Student: The target is mouse TLD domain-containing protein 2 (Tldc2): MEDTLSGEEGEEEEEEEPAPAPAPQDPVEPQLTEASQVLGASEIKQLSLHLPPRVTGHPWSLVFCTSRDGFSLRRLYRQMEGHSGPVLLLLRDQDGQMFGAFSSSAIRLSKGFYGTGETFLFSFSPQLKVFKWTGHNSFFVKGDLDSLMMGSGSGQFGLWLDGDLYHGGSYPCATFNNEVLARREQFCIKELEAWVLS

The starting nanobody, numbered sequentially, is: EVQLLESGGGEVQPGGSLRLSCAASGFTFSDYEISWYRQAPGKQREWVSTIHSGGSTHYAESVKGRFTISRDNAKNTLYLQMSSLRAEDTAVYYCYTGEMWVSGSTEVYTEYWGQGTLVTVKP

The predicted pose of the binder on its target:
Amino acid sequence: MEDTLSGEEGEEEEEEEPAPAPAPQDPVEPQLTEASQVLGASEIKQLSLHLPPRVTGHPWSLVFCTSRDGFSLRRLYRQMEGHSGPVLLLLRDQDGQMFGAFSSSAIRLSKGFYGTGETFLFSFSPQLKVFKWTGHNSFFVKGDLDSLMMGSGSGQFGLWLDGDLYHGGSYPCATFNNEVLARREQFCIKELEAWVLS
Amino acid sequence: EVQLLESGGGEVQPGGSLRLSCAASGFTFSDYEISWYRQAPGKQREWVSTIHSGGSTHYAESVKGRFTISRDNAKNTLYLQMSSLRAEDTAVYYCYTGEMWVSGSTEVYTEYWGQGTLVTVKP
């Protein structure tokens, strides 16, 4: 469709310049089953452009949040039961920083690393940065009883969450070649949300 | 067998105080995080507070500053000290813990809920 730029003179007596046509509706704009306490509409839209095509058109369903379900990793694992993913983890820390991860599959208790190269980390500072798989290793997600890790290599993790889902950390890691996701390497969580996109 | 037995509920005036207890047995109490949840009539069960095995505590915003969770590992007992009670605190209060582990490639989750103790804040 031709972009209708009115090339008309700005001060001529044109009876009516058409109101700017509303931008076409983005057919892949995500639909959330409830409002996020971490990201606003603008951040959600920006992040959605980086999601793999297989989640396009699926609503985002909130399956866990710390304010409703409690500050407990074990409770997060329990609420993940019955879901295969993929999952968005959205975090806001006590400094107001917004960051998180997309996991190719559900967050679960595991004996080792799992996931695929669709997995990525992200941060807003305030511009969205997405840290995709580098291909250097396959250390995507590891769920322990008392910690959750995403990304690893050379003794550093990309995103680490304590069992209380209050304390966490972030370092550059080989899996994603990420920057520190929060303002500092150690952070305290104000809100964590887990969304299933299937 | 794991058991969680709540007590200490009752009627109280607005602004009053109550202390709930949860007696635990059948597991190594000190190794577990333990939580309080509540359910008001016609509403979903909601999280109130959690105390972790290391002693850290967290609270729902609606109770922060008014409720205090604590544990006595020697008595295998969880407590909730409630003060400045309001009508909206009227609910059945439950204590909760869970077990999980990996069996082969399968996660195993077992949840334990007490039977609850009723707190009524009179108008």
């Amino acid at each position: 469709m031709e972009d209708t730029l009115s090339g008309e003179e700005g001060e001529e007596e044109e009876e009516e310049e058409p109101a700017p046509a509303p931008a076409p509706q983005d057919p892949v704009e995500p639909q959330l089953t409830e409002a996020s306490q971490v990201l606003g509409a603008s951040e959600i839209k920006q992040l959605s452009l980086h999601l793999p095509p297989r989640v396009t058109g699926h609503p985002w369903s909130l399956v866990f949040c710390t304010s409703r379900d409690g500050f407990s990793l074990r409770r997060l694992y329990r609420q993940m039961e019955g879901h295969s993913g993929p999952v968005l983890l959205l975090l806001r820390d006590q400094d107001g920083q917004m960051f998180g991860a997309f996991s190719s599959s559900a967050i679960r208790l595991s004996k080792g690393f799992y996931g695929t190269g669709e997995t990525f980390l992200f941060s807003f500072s305030p511009q969205l940065k997405v840290f995709k798989w580098t291909g250097h290793n396959s250390f995507f997600v590891k769920g322990d009883l008392d910690s959750l890790m995403m990304g690893s290599g050379s003794g550093q993790f990309g995103l680490w969450l304590d069992g209380d889902l209050y304390h966490g950390g972030s370092y550059p890691c080989a899996t994603f070649n990420n920057e520190v996701l929060a303002r500092r390497e150690q952070f305290c969580i104000k809100e964590l949300e887990a969304w299933v996109l299937s | 067998e794991v058991q969680l037995l709540e007590s200490g509920g009752g009627e109280v005036q607005p602004g009053g105080s109550l202390r709930l207890s949860c007696a635990a047995s059948g597991f190594t109490f000190s190794d577990y995080e333990i939580s309080w949840y509540r359910q008001a009539p016609g509403k979903q069960r909601e999280w109130v507070s959690t105390i972790h095995s290391g002693g850290s505590t967290h609270y729902a915003e609606s109770v922060k500053g008014r409720f205090t969770i604590s544990r006595d590992n020697a008595k295998n007992t969880l407590y909730l000290q409630m003060s400045s009670l309001r009508a909206e605190d009227t609910a059945v209060y439950y204590c909760y813990t869970g077990e999980m582990w990996v069996s082969g490639s399968t996660e195993v989750y077992t949840e334990y809920w007490g039977q609850g103790t009723l707190v009524t804040v009179k108008p």

Tutor: All structures and binding effects here are computed predictions, not experimental measurements.

Student: What does Val102→Met in the binder's CDR3 do?

Tutor: Predicted binding is about the same, so the start remains the working design. Valine rests against the target's Leu109, Ser110 and Lys111. The longer methionine keeps Leu109 and Lys111 but loses Ser110.

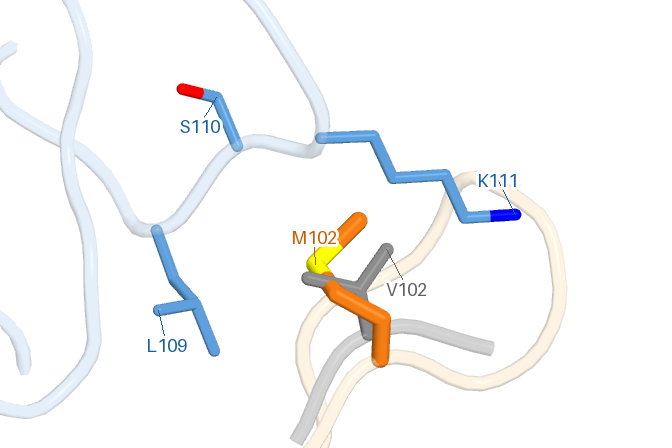
Val102→Met beside target Leu109, Ser110 and Lys111, with the old side chain gray, the new one orange and target residues blue. The close-ups each come from a single predicted structure, whose polar contacts are dashed; only those that persist from model to model count as bonds in the text.

Student: And Ser56→Arg in CDR2?

Tutor: The modelled interaction gets weaker, and serine stays. Serine only grazes target Asp164, whereas arginine forms salt bridges with Asp162 and Asp164. However, the binder's Glu33, His52 and Met100 each lose some packing, which may outweigh the new charge pairing.

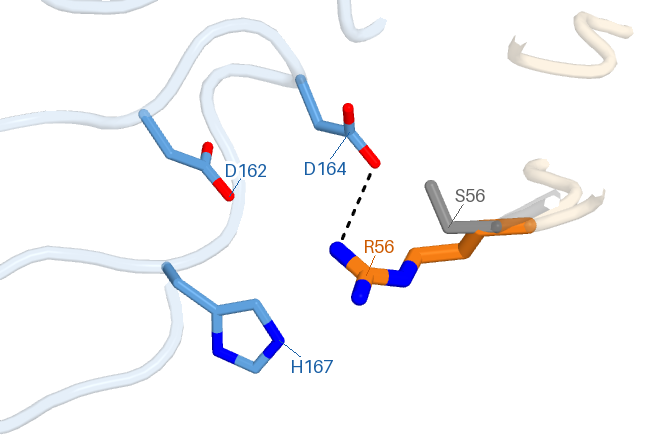
Ser56→Arg with target Asp162, Asp164 and His167.

Student: What about Met100→Ser in CDR3?

Tutor: This design is predicted to bind far worse. Methionine nestles among the target's Arg74, Tyr77, Leu109 and Leu145, and with serine the binder cannot be placed reliably. A small polar side chain probably leaves that largely hydrophobic patch unfilled.

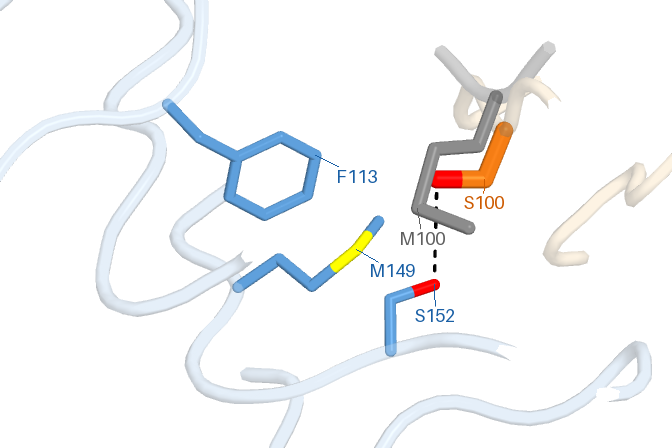
Met100→Ser, with the old binder laid onto the new pose, near target Phe113, Met149 and Ser152.

Student: How does Val102→Leu fare?

Tutor: It is predicted to bind better and becomes the working design. Leucine touches the same target residues as valine: Leu109, Ser110 and Lys111. The contacts alone don't explain the gain, but since methionine makes no difference, shape may matter more than length.

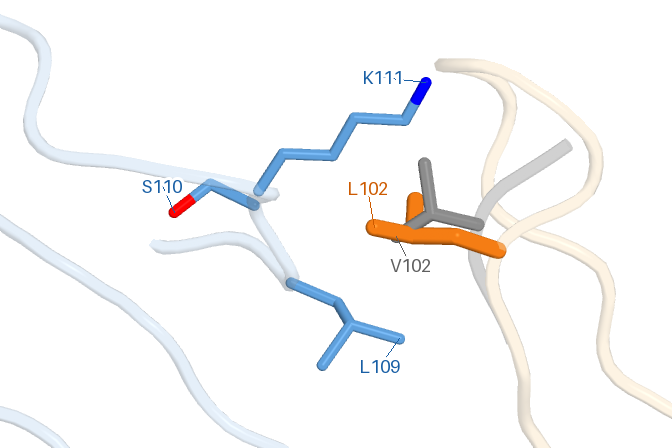
Val102→Leu against target Leu109, Ser110 and Lys111.

Student: What happens next door with Trp101→Asp?

Tutor: The modelled interaction gets much weaker. Tryptophan only brushes target Leu109, and aspartate makes no lasting contact. Nearby, the binder's Met100, Gly104 and Glu107 lose contacts with target Leu145, Lys111 and Arg108, respectively. Although other contacts appear elsewhere, these losses suggest that tryptophan supports the shape of CDR3.

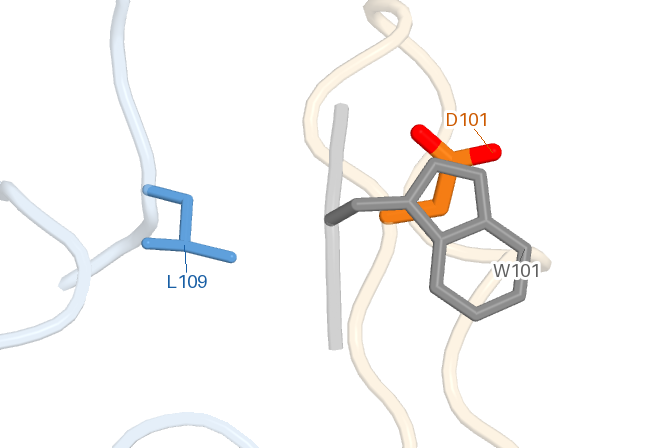
Trp101→Asp next to target Leu109.

Student: And His52→Ile in CDR2?

Tutor: Predicted binding is far worse. Histidine hydrogen-bonds to the backbone of target Phe71 and lies against Ser72 and Asp164. Isoleucine's side chain cannot make that bond and scarcely reaches Asp164, which may account for the drop.

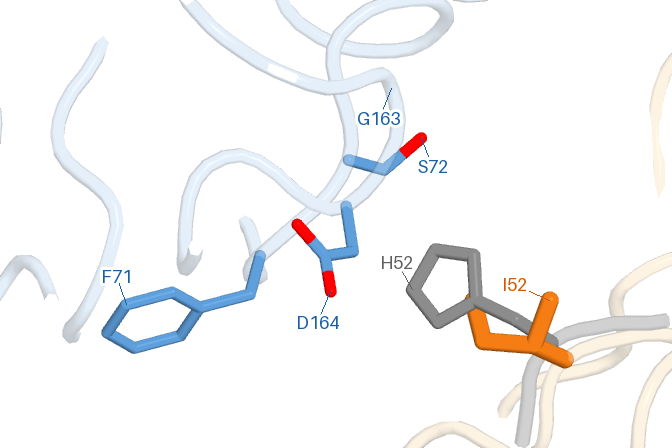
His52→Ile with target Phe71, Ser72, Gly163 and Asp164.

Student: What does His52→Tyr do?

Tutor: The modelled interaction gets stronger, and tyrosine joins Leu102 in the working design. It keeps the bond to target Phe71 and the contact with Asp164, though not Ser72, while binder Gln44 now meets target Arg68. A ring bearing a hydrogen-bonding group seems to suit this site, but tyrosine's edge over histidine has no clear cause.

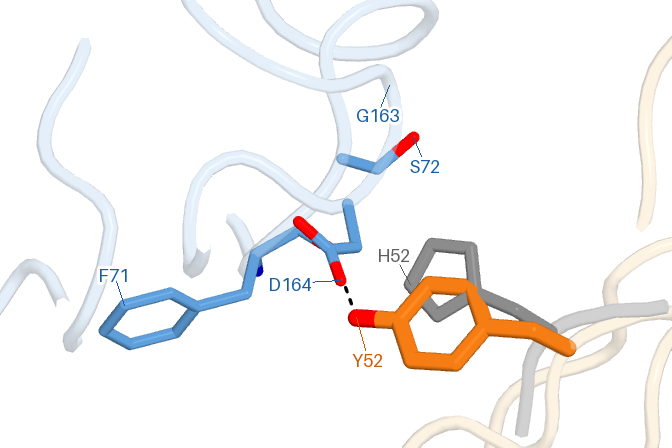
His52→Tyr beside target Phe71, Ser72, Gly163 and Asp164.

Student: How about Glu111→Leu in the binder's CDR3?

Tutor: The design is predicted to bind much worse. Glutamate forms salt bridges with Arg75 and Arg78 on a target helix. Uncharged leucine cannot pair with them, which is probably why no dependable binding arrangement emerges.

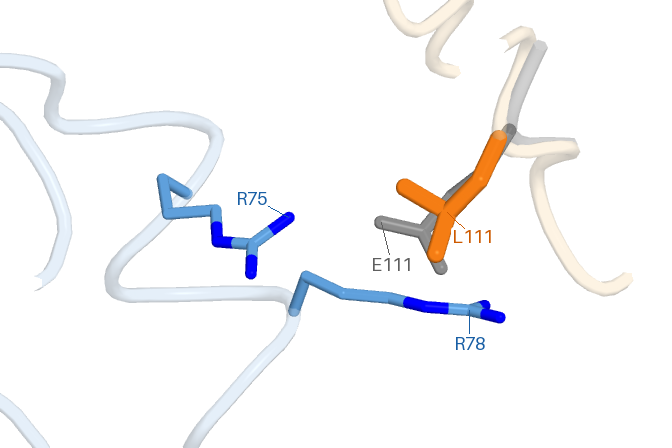
Glu111→Leu with target Arg75 and Arg78.

Student: And Tyr109→Asn in the same loop?

Tutor: That greatly weakens the modelled interaction. Tyrosine lies against the target's Tyr77, Arg78 and Glu81 and hydrogen-bonds to the Tyr77 backbone. Asparagine reaches only Arg78, through packing and a backbone hydrogen bond, so it seems too small to replace the ring.

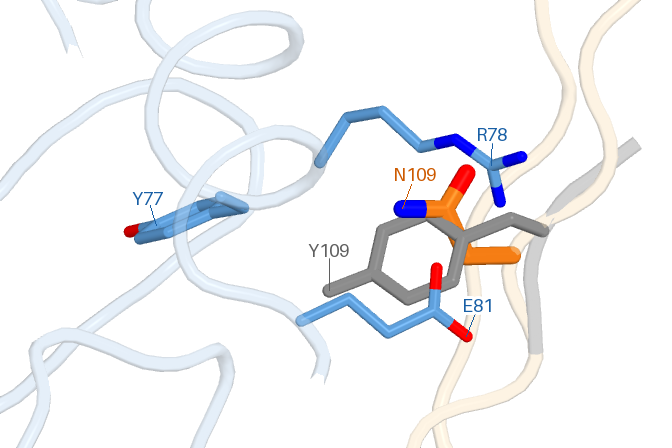
Tyr109→Asn near target Tyr77, Arg78 and Glu81.

Student: What comes of Glu111→Lys?

Tutor: Binding is predicted to be far worse. An acid that pairs with target Arg75 and Arg78 gives way to a positive charge, which they would likely repel. The binder's placement is too uncertain to describe new contacts.

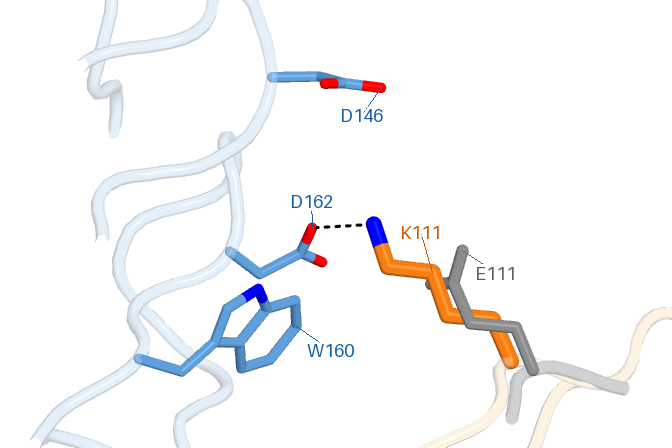
Glu111→Lys, with the old binder laid onto the new pose, near target Asp146, Trp160 and Asp162.

Student: And Glu111→Asp?

Tutor: The modelled interaction gets slightly stronger, so the working design takes on aspartate. The shorter acid retains the salt bridge and packing with target Arg78 but gives up the bridge to Arg75. That leaves the small gain unexplained, though the changes here together suggest that negative charge matters more than reach.

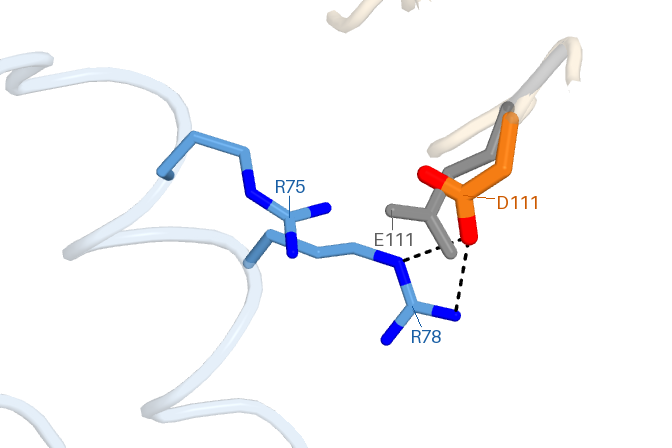
Glu111→Asp beside target Arg75 and Arg78.

Student: What does His58→Trp do in CDR2?

Tutor: It is predicted to bind much worse. Histidine sits against the target's aromatic Phe71 and Tyr166, whereas the tryptophan design finds no trustworthy position on the target. Its larger ring system may not fit.

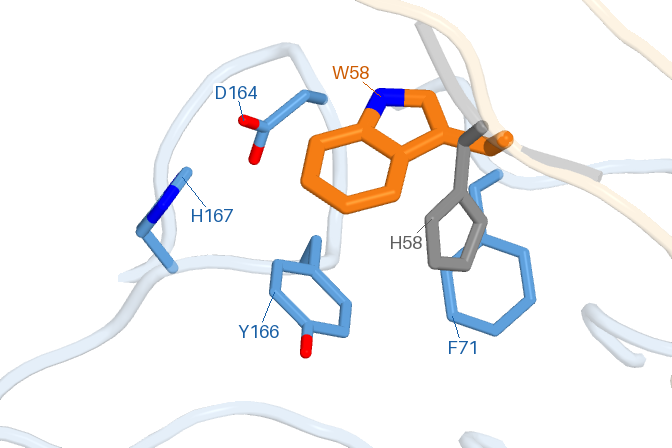
His58→Trp with target Phe71, Asp164, Tyr166 and His167.

Student: How does Leu102→Glu compare with the working design?

Tutor: The modelled interaction is weaker, so leucine stays. Glutamate still touches target Leu109, Ser110 and Lys111, but forms no salt bridge with that lysine. Although salt bridges appear elsewhere, the binder's Gly104, Glu107 and Tyr109 lose hydrogen bonds to the target. A charge here may disturb how the loop settles.

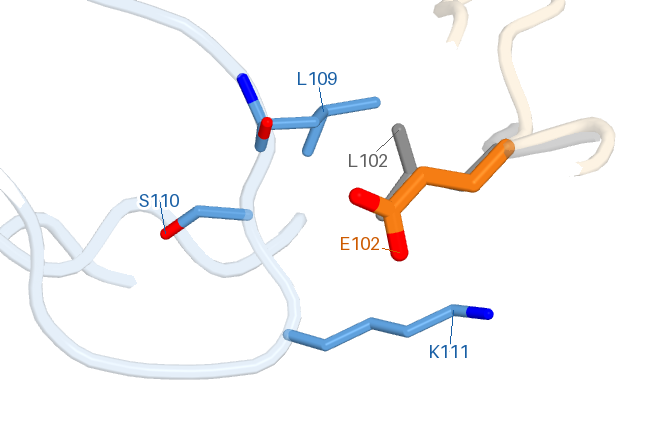
Leu102→Glu against target Leu109, Ser110 and Lys111.

Student: And Met100→Trp?

Tutor: This design is predicted to bind worse, and methionine is kept. Tryptophan meets the same target residues, Arg74, Tyr77, Leu109 and Leu145. However, binder Tyr109 loses its hold on target Tyr77 while gaining a hydrogen bond to Glu81, so the extra bulk may nudge it aside.

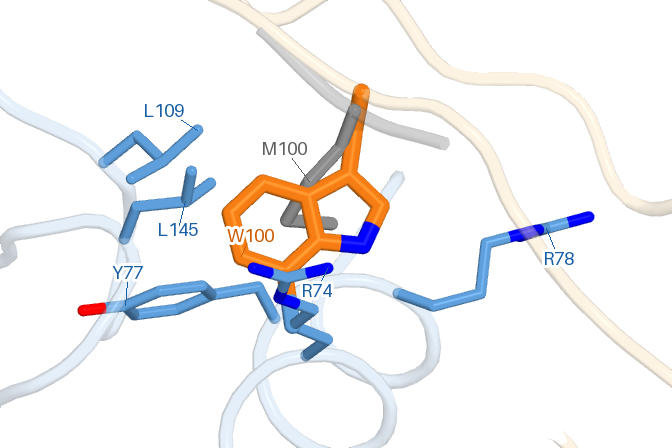
Met100→Trp among target Arg74, Tyr77, Arg78, Leu109 and Leu145.

Student: Which design is best overall?

Tutor: The one carrying His52→Tyr + Val102→Leu + Glu111→Asp. It is predicted to bind far better than the start, with a confidently modelled interface. Its sequence is: EVQLLESGGGEVQPGGSLRLSCAASGFTFSDYEISWYRQAPGKQREWVSTIYSGGSTHYAESVKGRFTISRDNAKNTLYLQMSSLRAEDTAVYYCYTGEMWLSGSTEVYTDYWGQGTLVTVKP

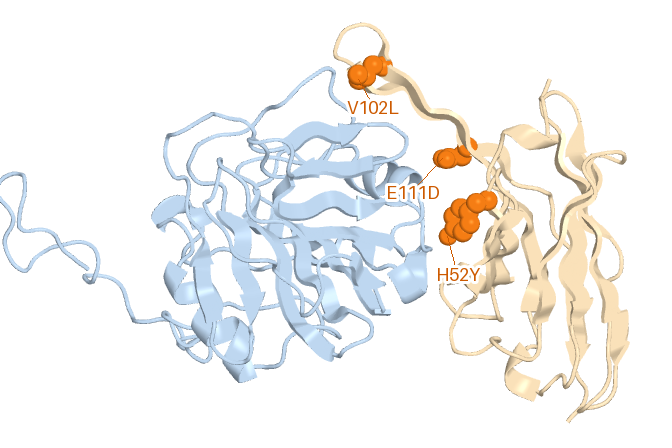
The whole final complex, with the target pale blue, the binder pale orange and the side chains that differ from the start as orange spheres.

Student: So what does this target want from a binder?

Tutor: Around the target helix spanning Arg74 to Arg78, the predictions favor a flexible hydrophobic methionine at binder position 100, tyrosine at 109 and an acid at 111, with aspartate slightly ahead. Elsewhere in CDR3, they favor leucine at 102 and tryptophan at 101, despite its sparse contact.

Near target Phe71, they favor a hydrogen-bonding ring at binder position 52, preferably tyrosine, and the compact histidine at 58. The binder's Glu33, Tyr37, Trp47, Tyr96, Gly104 and Glu107 also contribute contacts, though no change tests them.

On the binder, the predictions argue against shrinking 100 or 109, adding bulk at 58 or 100, and removing the hydrogen bond at 52 or the negative charge at 111. They also disfavor acids at 101 or 102, and arginine at 56 despite its salt bridges.